Mutating a minibinder against an SH3 domain-containing protein

The starting design is an 80-residue helical minibinder: DLSAIERAEEALDRIESSDLSPEEIKERRKAVLESILEKFEDRLLKYLPEAYEILMSRIDSPSGEELRSVIRFLIDFFSE

Its target is an SH3 domain-containing protein from Salipaludibacillus, possibly just one domain of it: MVGYYISLRKFSHPVRCLGRKGTPSASLHIKAGDVIEVTNDCKLFKGAGWFFMVEVNGKNCGFIAHEELVNYLNDKKLVTMLDIELHINYLKYKLDLALDERNKVCFNAYTKKLTDYLILKTELEKYAVKKEFFSFV

Computed backbone of the complex, before any changes:
Amino acid sequence: MVGYYISLRKFSHPVRCLGRKGTPSASLHIKAGDVIEVTNDCKLFKGAGWFFMVEVNGKNCGFIAHEELVNYLNDKKLVTMLDIELHINYLKYKLDLALDERNKVCFNAYTKKLTDYLILKTELEKYAVKKEFFSFV
Amino acid sequence: DLSAIERAEEALDRIESSDLSPEEIKERRKAVLESILEKFEDRLLKYLPEAYEILMSRIDSPSGEELRSVIRFLIDFFSE
């Protein structure tokens, strides 16, 4: 679970204040292209499970439940660098097919998706590569 | 071919629910990734050679999240 992720789309995460009475007090608003670091700072809360400290675009944003992080991955709201790289390769293949078939609608759609993914890759590289250079595990 | 992907997903589920040591988990994840790559190698090299190279670079120590990403990618690519 520890590592770097990037958001594919806008969504809100309900935030709980850890160590307080369990009143949900706010929402964390995540936008497409936000880089989420799940850190190794984790805590077990009785009746609620494991929580991980996260940073959004380099800013500490508190703890998120492991179960919610897994849900965001399963829903493809958050993805890894591997997800991005594989999907860029897939989109290049689909663009070549659209060109061969002279399918302008598909070509335009896949071009837009490829452009979006290339931007996401660039954003994620700003954080993941620099942190790994300084011995991040 | 989709059945091979489904078997790999089931194998990951068993690994994640097991009482294996961290070292045993890593070895079993590597075996799952190697099996997937062996099964789809010819098609990946034919259609997505860059994707194949990316996957080979991760074969020594794949994470559980990375393996699930590979499985979802293969489903998307081969199921259309």

The binder lies mainly along a target helix. Binder Y47 and L48 rest on target Y93, while on binder helix 3, A51 meets target N89 and L55 meets target L86. On helix 4, binder E66, F73 and F77 cover target L82, L86, Y90 and Y93. Binder E65 hydrogen-bonds to the backbone of target M1, binder S69 hydrogen-bonds to target D83, and binder D76 forms a salt bridge with target K76.

All structures and all gains, losses and ties here are computed, not measured. Mutations are always in the binder, and each variant is compared with the template, the best design up to that point.

1. Problem: Is the E66G variant predicted to be a weaker or stronger partner for the target? Solution: Weaker, it appears. In the template, binder E66 lies against target L82, but the variant cannot be placed reliably. Glycine removes that side chain and tends to loosen helices, either of which could explain the loss. The template stays.

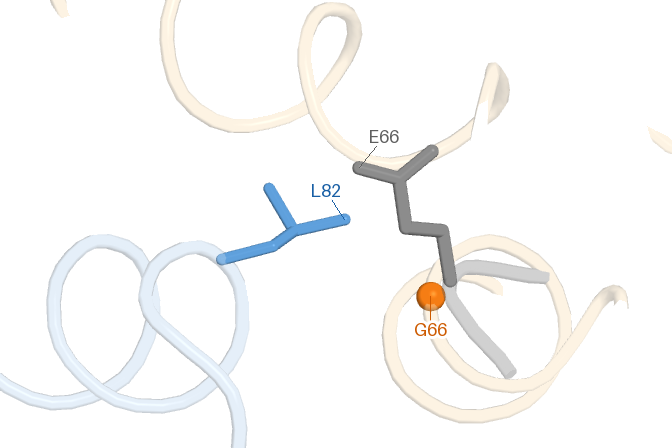
E66G near target L82, with the variant laid onto the earlier pose, the old side chain gray, the new residue orange and the target blue. These views use one predicted model apiece and draw its polar contacts as dashes; the text goes by what most predictions agree on, which may be fewer bonds.

2. Problem: Should F73Y/E80W make the binder stick better to the target? Solution: No, predicted binding is worse, so the pair is dropped. Binder F73 sits on target L86 and Y90, and binder E80 only grazes target K94. The variant has no dependable pose. An added hydroxyl may suit that greasy patch poorly, but the tryptophan could also be responsible.

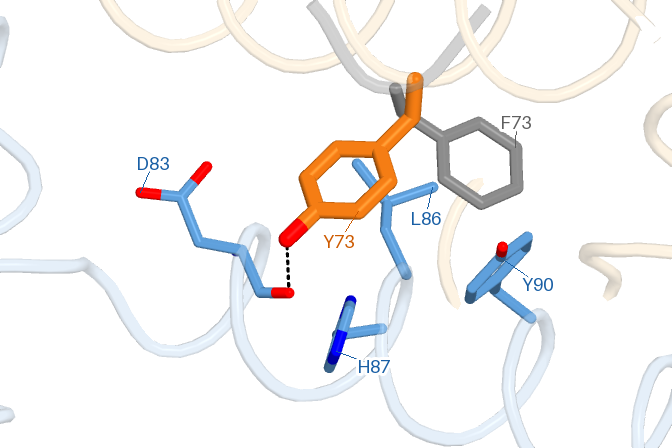
F73Y among target D83, L86, H87 and Y90.

3. Problem: Is the E80S variant expected to bind more tightly than the template? Solution: No, about as tightly. The binder's last residue trades a glancing contact with target K94 for one with target Y90. Elsewhere, binder R58 gains a salt bridge to target E85, binder R72 nears the like-charged target K76, and binder E65 loses its hydrogen bond. These shifts may cancel, and E80 stays.

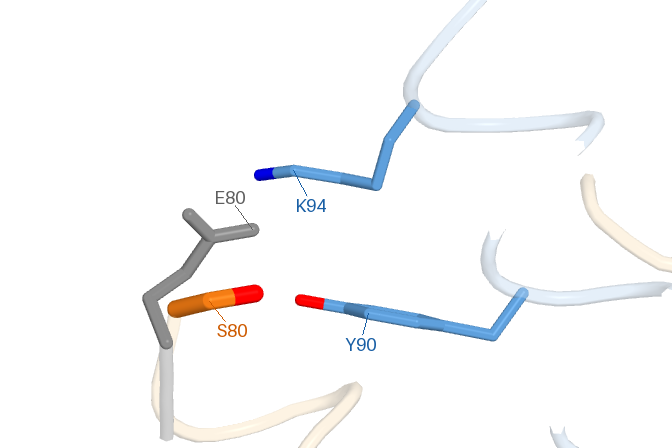
E80S beside target Y90 and K94.

4. Problem: What would you expect L48M to do to binding strength, if anything? Solution: Probably strengthen it. Leucine in this binder loop touches target Y93, whereas methionine reaches both Y90 and Y93. In the present pose, a longer, flexible hydrophobic chain seems able to settle against both rings. The variant becomes the template.

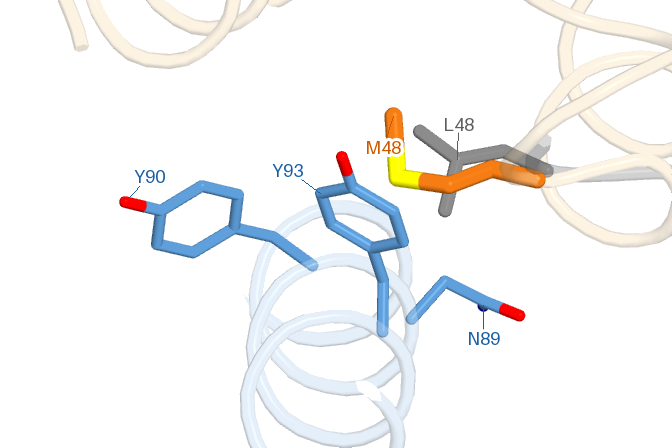
L48M with target N89, Y90 and Y93.

5. Problem: Does E65I make a weaker or stronger predicted partner? Solution: Stronger, it appears, and I65 is carried forward. The glutamate on helix 4 leans on target M1, while isoleucine only brushes target M1, Y5 and T80. Such light contacts do not explain the gain well, though this partly nonpolar corner may prefer a residue without a negative charge.

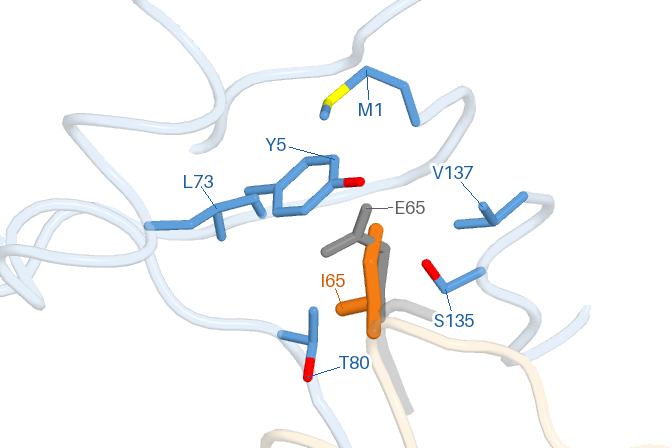
E65I near target M1, Y5, L73 and T80.

6. Problem: Would R29K/R58A/F73W be expected to improve the binder's hold? Solution: No, predicted binding is far worse, and no reliable pose emerges. In the template, binder R29 has no lasting target contact, binder R58 pairs with target E85, and binder F73 rests on target L86. Losing the salt bridge or crowding in a larger ring could each hurt, but their effects cannot be separated. None is kept.

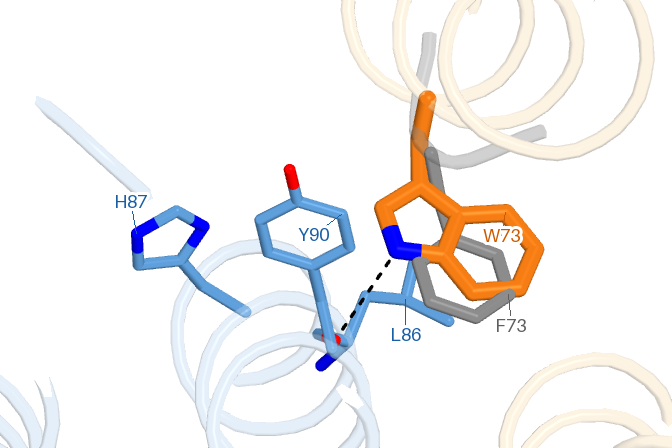
F73W beside target L86, H87 and Y90.

7. Problem: In the prediction, does the I54R variant bind more tightly than the template? Solution: No, less tightly, so I54 remains. On helix 3, arginine preserves the isoleucine's contact with target E85 and adds a salt bridge to it, while binder I65 settles onto target M1 and L73. The contacts do not explain the decline. An extra charge pair is evidently no guarantee of improvement.

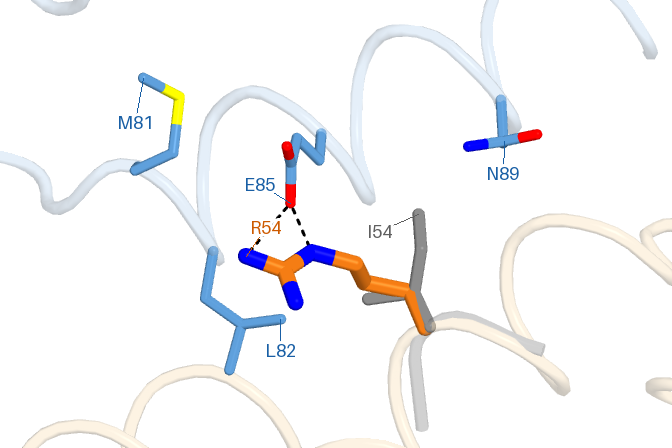
I54R with target M81, L82, E85 and N89.

8. Problem: What effect on binding would you predict for E50A? Solution: Probably none to speak of. Binder E50 on helix 3 forms a salt bridge with target K92, whereas alanine merely skims target N89. Binder I65 again gains contact with target M1 and L73. The bridge may be worth little, as exposed ones often are, or that packing may compensate. The template is unchanged.

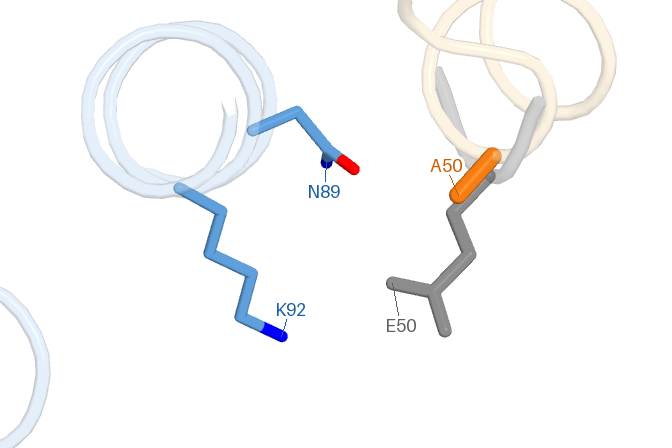
E50A near target N89 and K92.

9. Problem: Is the I5L/P62L variant modelled as a weaker or stronger partner? Solution: Stronger, and both mutations enter the template. Position 5 on helix 1 has no steady target contact with either residue. In the loop before helix 4, leucine lightly reaches target L82, which proline does not. Binder I65 also gains target M1 and L73, and binder F73 gains target Y90. P62L is nearer the interface, but its share is not isolated.

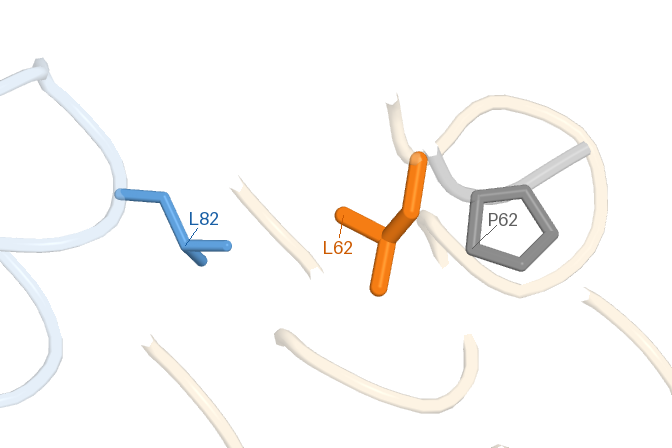
P62L beside target L82.

10. Problem: Should I54S help the binder stick to the target? Solution: No, predicted binding stays roughly where it was. In this template, binder I54 only skirts target L82, E85 and N89. Serine hydrogen-bonds to that glutamate, binder L55 and R58 close in on target L82, and R58 pairs with target E85. The position seems to tolerate a small polar residue without profiting from it, and I54 stays.

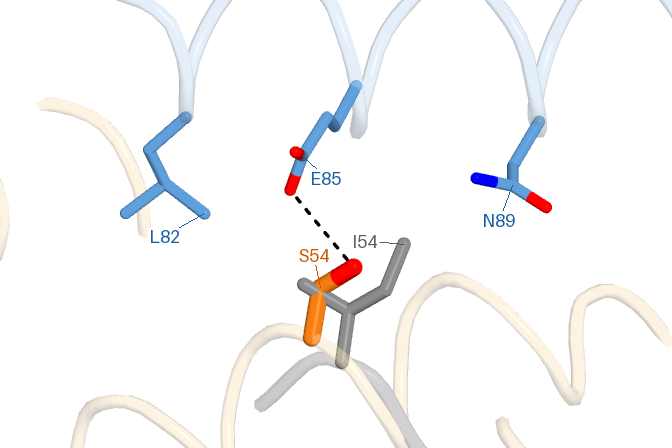
I54S with target L82, E85 and N89.

11. Problem: Is the M48L variant computed to bind more tightly than the template? Solution: Yes, more tightly, and leucine is restored. Methionine now lies on target N89 and Y90, and leucine keeps only N89. However, binder E50 and A51 gain backbone hydrogen bonds to that asparagine, and E50 also presses against it. This reverses variant 4, suggesting that the better hydrophobic residue here depends on the mutations made in between.

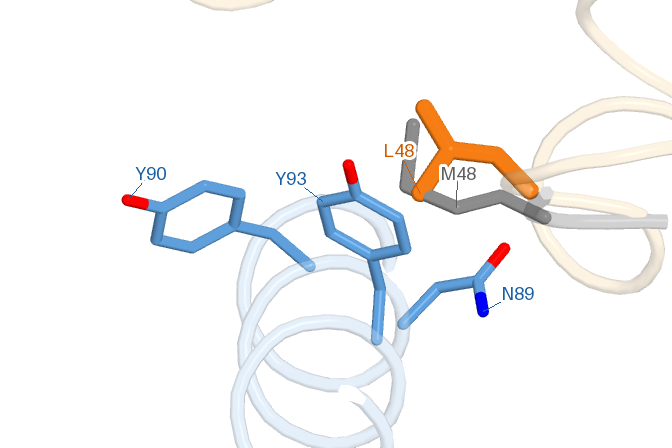
M48L with target N89, Y90 and Y93.

12. Problem: How would you expect I54M/F77P to affect binding? Solution: It probably weakens it greatly, and neither mutation is kept. Methionine extends position 54's reach from target E85 to L82 and L86, but proline loses the phenylalanine's contact with target Y93, retaining Y90. Binder E50 also lets go of target N89 and K92. Proline, which disrupts helices, is the likelier culprit, though it is not tested alone.

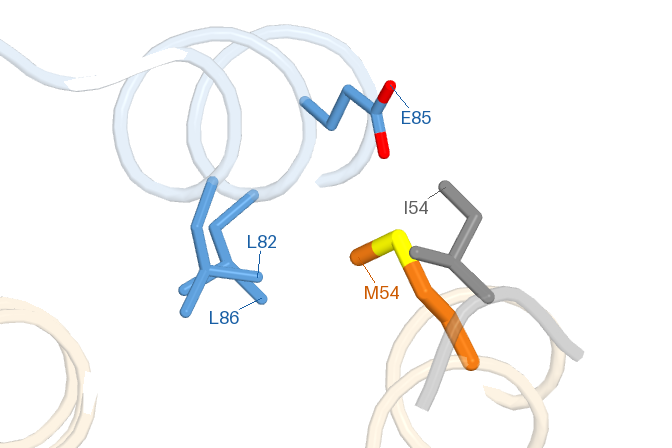
I54M against target L82, E85 and L86.

13. Problem: Does F77Y give a weaker or stronger predicted partner? Solution: Much weaker, it appears, so F77 stays. Both rings lie on target Y90 and Y93, yet with tyrosine, binder L48 shifts from target N89 to Y93, and binder E50 loses its backbone hydrogen bond and packing with target N89. The hydroxyl may be hard to accommodate, nudging the neighbouring loop out of place.

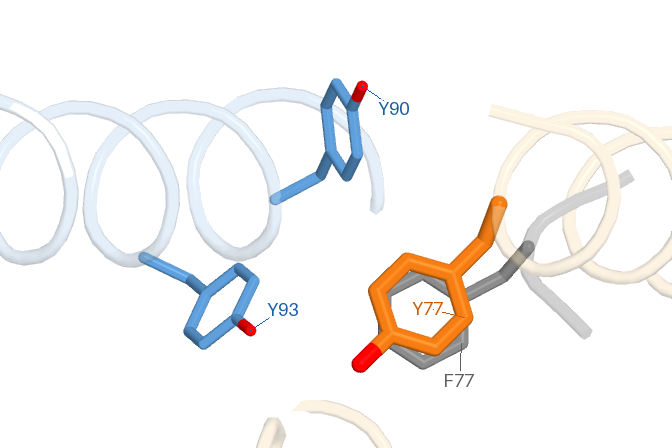
F77Y against target Y90 and Y93.

14. Problem: Would you expect L62D to improve binding? Solution: No, it is predicted to make binding far worse. Binder L62 by now rests on target L82, and with aspartate there the complex has no trustworthy pose. A short, charged side chain is presumably a poor substitute against an exposed leucine. L62 is retained.

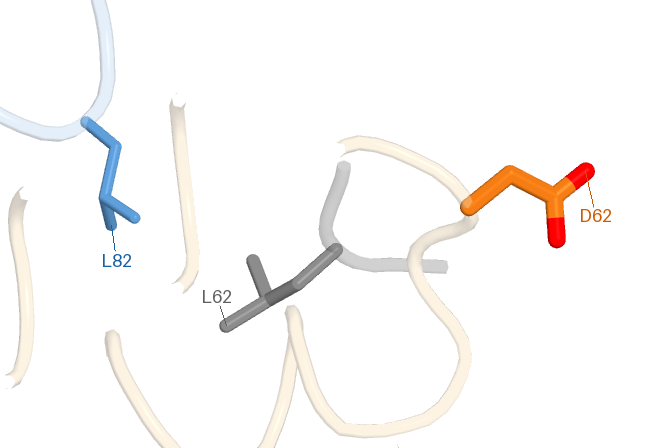
L62D near target L82, with the variant laid onto the earlier pose.

15. Problem: Should the I54F variant bind more tightly than the template? Solution: No, about as tightly in the prediction. Phenylalanine keeps the contact with target E85 and adds L82. Meanwhile, binder L55 leaves target L82, binder E50 loses target N89, and binder L48 picks up target Y93. The ring seems to redistribute contacts without net benefit, so the template stands.

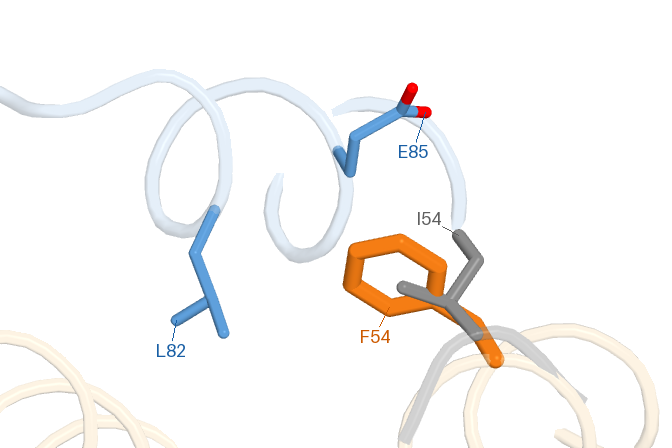
I54F against target L82 and E85.

16. Problem: What is E80F likely to do to binding strength? Solution: Probably weaken it. In the current template, binder E80 lies against target Y90 and hydrogen-bonds to it, while phenylalanine finds no lasting contact. Serine was tolerated when this end of the binder hardly met the target, but there now seems to be an interaction to lose. E80 stays.

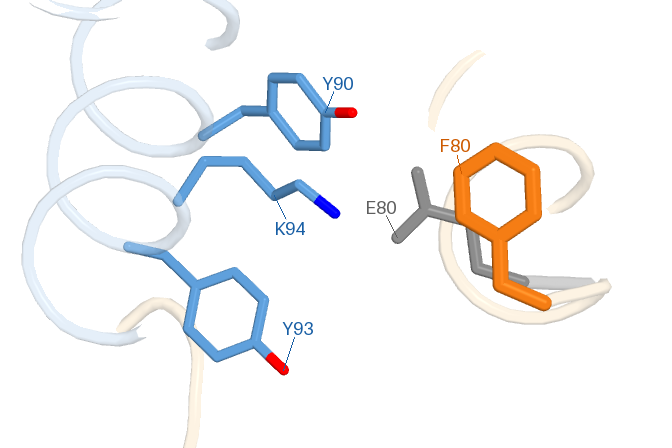
E80F near target Y90, Y93 and K94.

17. Problem: Is the I54R/L55V/I65H variant a weaker or stronger partner in the prediction? Solution: Stronger, it appears, and all three are adopted. Arginine adds a salt bridge to target E85. Valine gives up the leucine's packing on target L82 and L86, only brushing the latter, while binder A51 and V70 move onto target L86. Histidine keeps the isoleucine's contact with target L73 and exchanges M1 for Y5, to which it hydrogen-bonds. Binder R68 replaces R72 as a hydrogen-bond partner of target N74. Since I54R alone fared worse earlier, the gain probably involves its companions or the changed background.

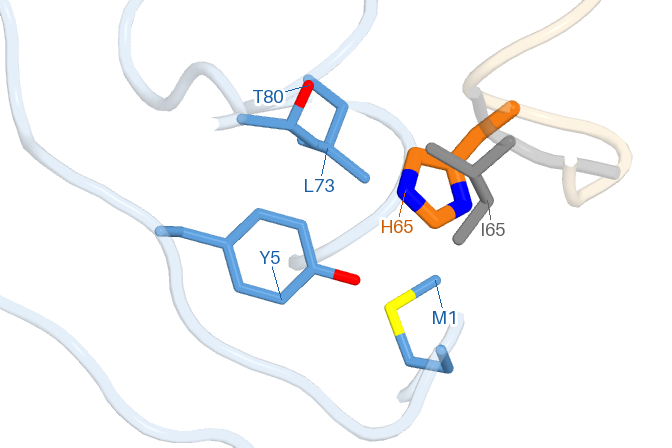
I65H with target M1, Y5, L73 and T80.

18. Problem: Is L48H expected to make the binder stick better? Solution: No, predicted binding is far worse, and L48 stays. Leucine lies on target N89 and Y90, while histidine hydrogen-bonds to N89 and swaps Y90 for Y93. Binder Y47 loses target Y93, binder E50 loses target N89, and binder R54 nears the like-charged target K121. Despite some new contacts elsewhere, a polar ring seems to unsettle this loop's seating.

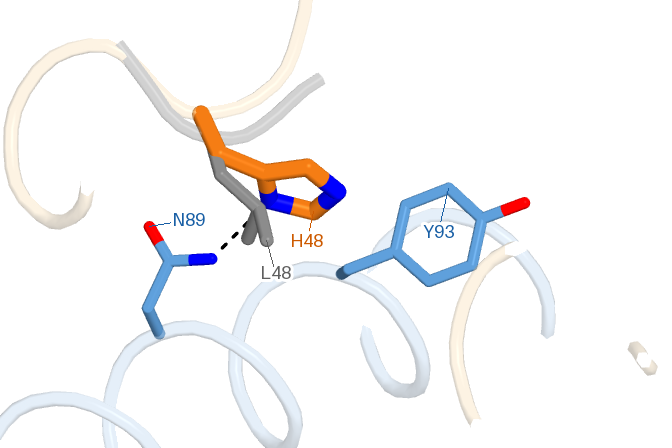
L48H near target N89 and Y93, with the old binder laid onto the new pose.

19. Problem: Is the L48T/A51Q variant predicted to bind more tightly than the template? Solution: No, far less tightly, with no convincing pose. In the template, binder L48 covers target N89 and Y90, while binder A51 fits against target L86 and N89 and hydrogen-bonds to N89 through its backbone. Threonine offers less hydrophobic surface, and glutamine may be too large, but neither can be blamed alone. Both are discarded.

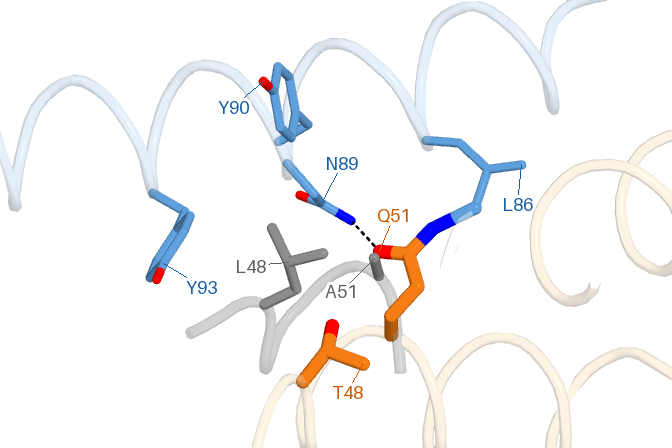
L48T/A51Q among target L86, N89, Y90 and Y93.

The best design overall is variant 17, which differs from the start by I5L/I54R/L55V/P62L/E65H: DLSALERAEEALDRIESSDLSPEEIKERRKAVLESILEKFEDRLLKYLPEAYERVMSRIDSLSGHELRSVIRFLIDFFSE

It has a confidently modelled interface and is predicted to bind far better than the starting design.

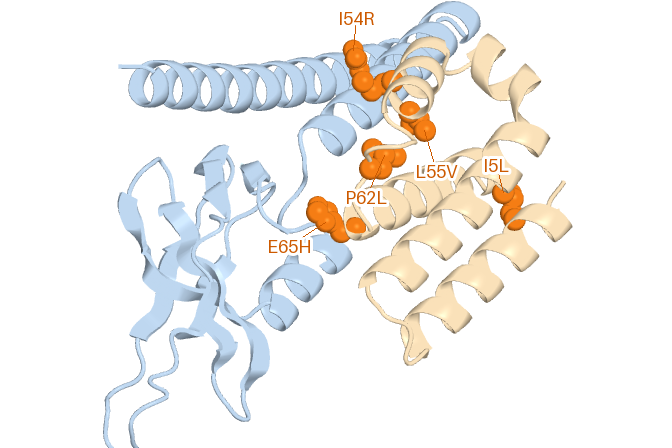
The final complex, with the target pale blue, the binder pale orange and the side chains that differ from the start as orange spheres.

The predictions favor a binder that covers the target's L82, L86, Y90 and Y93 with largely nonpolar side chains. That means leucine at binder position 62, valine at 70, phenylalanine at 73 and 77, and the ring of Y47. Position 48 favors a hydrophobic residue, with the choice between leucine and methionine depending on context. A small A51 accompanies the backbone hydrogen bonds from binder positions 50 and 51 to target N89, although its size is never tested alone.

Polar contacts border this core: binder H65 with target Y5, binder R68 with target N74, and binder S69 with target K76 and D83. The salt bridges look less decisive, since removing binder E50's changes little and adding one through I54R does not help by itself.

The predictions argue against aspartate at binder position 62, glycine at 66, histidine at 48, tyrosine at 77 and phenylalanine at 80. Larger rings at 73, proline at 77, and threonine at 48 with glutamine at 51 are also suspect, though they are seen only in combinations.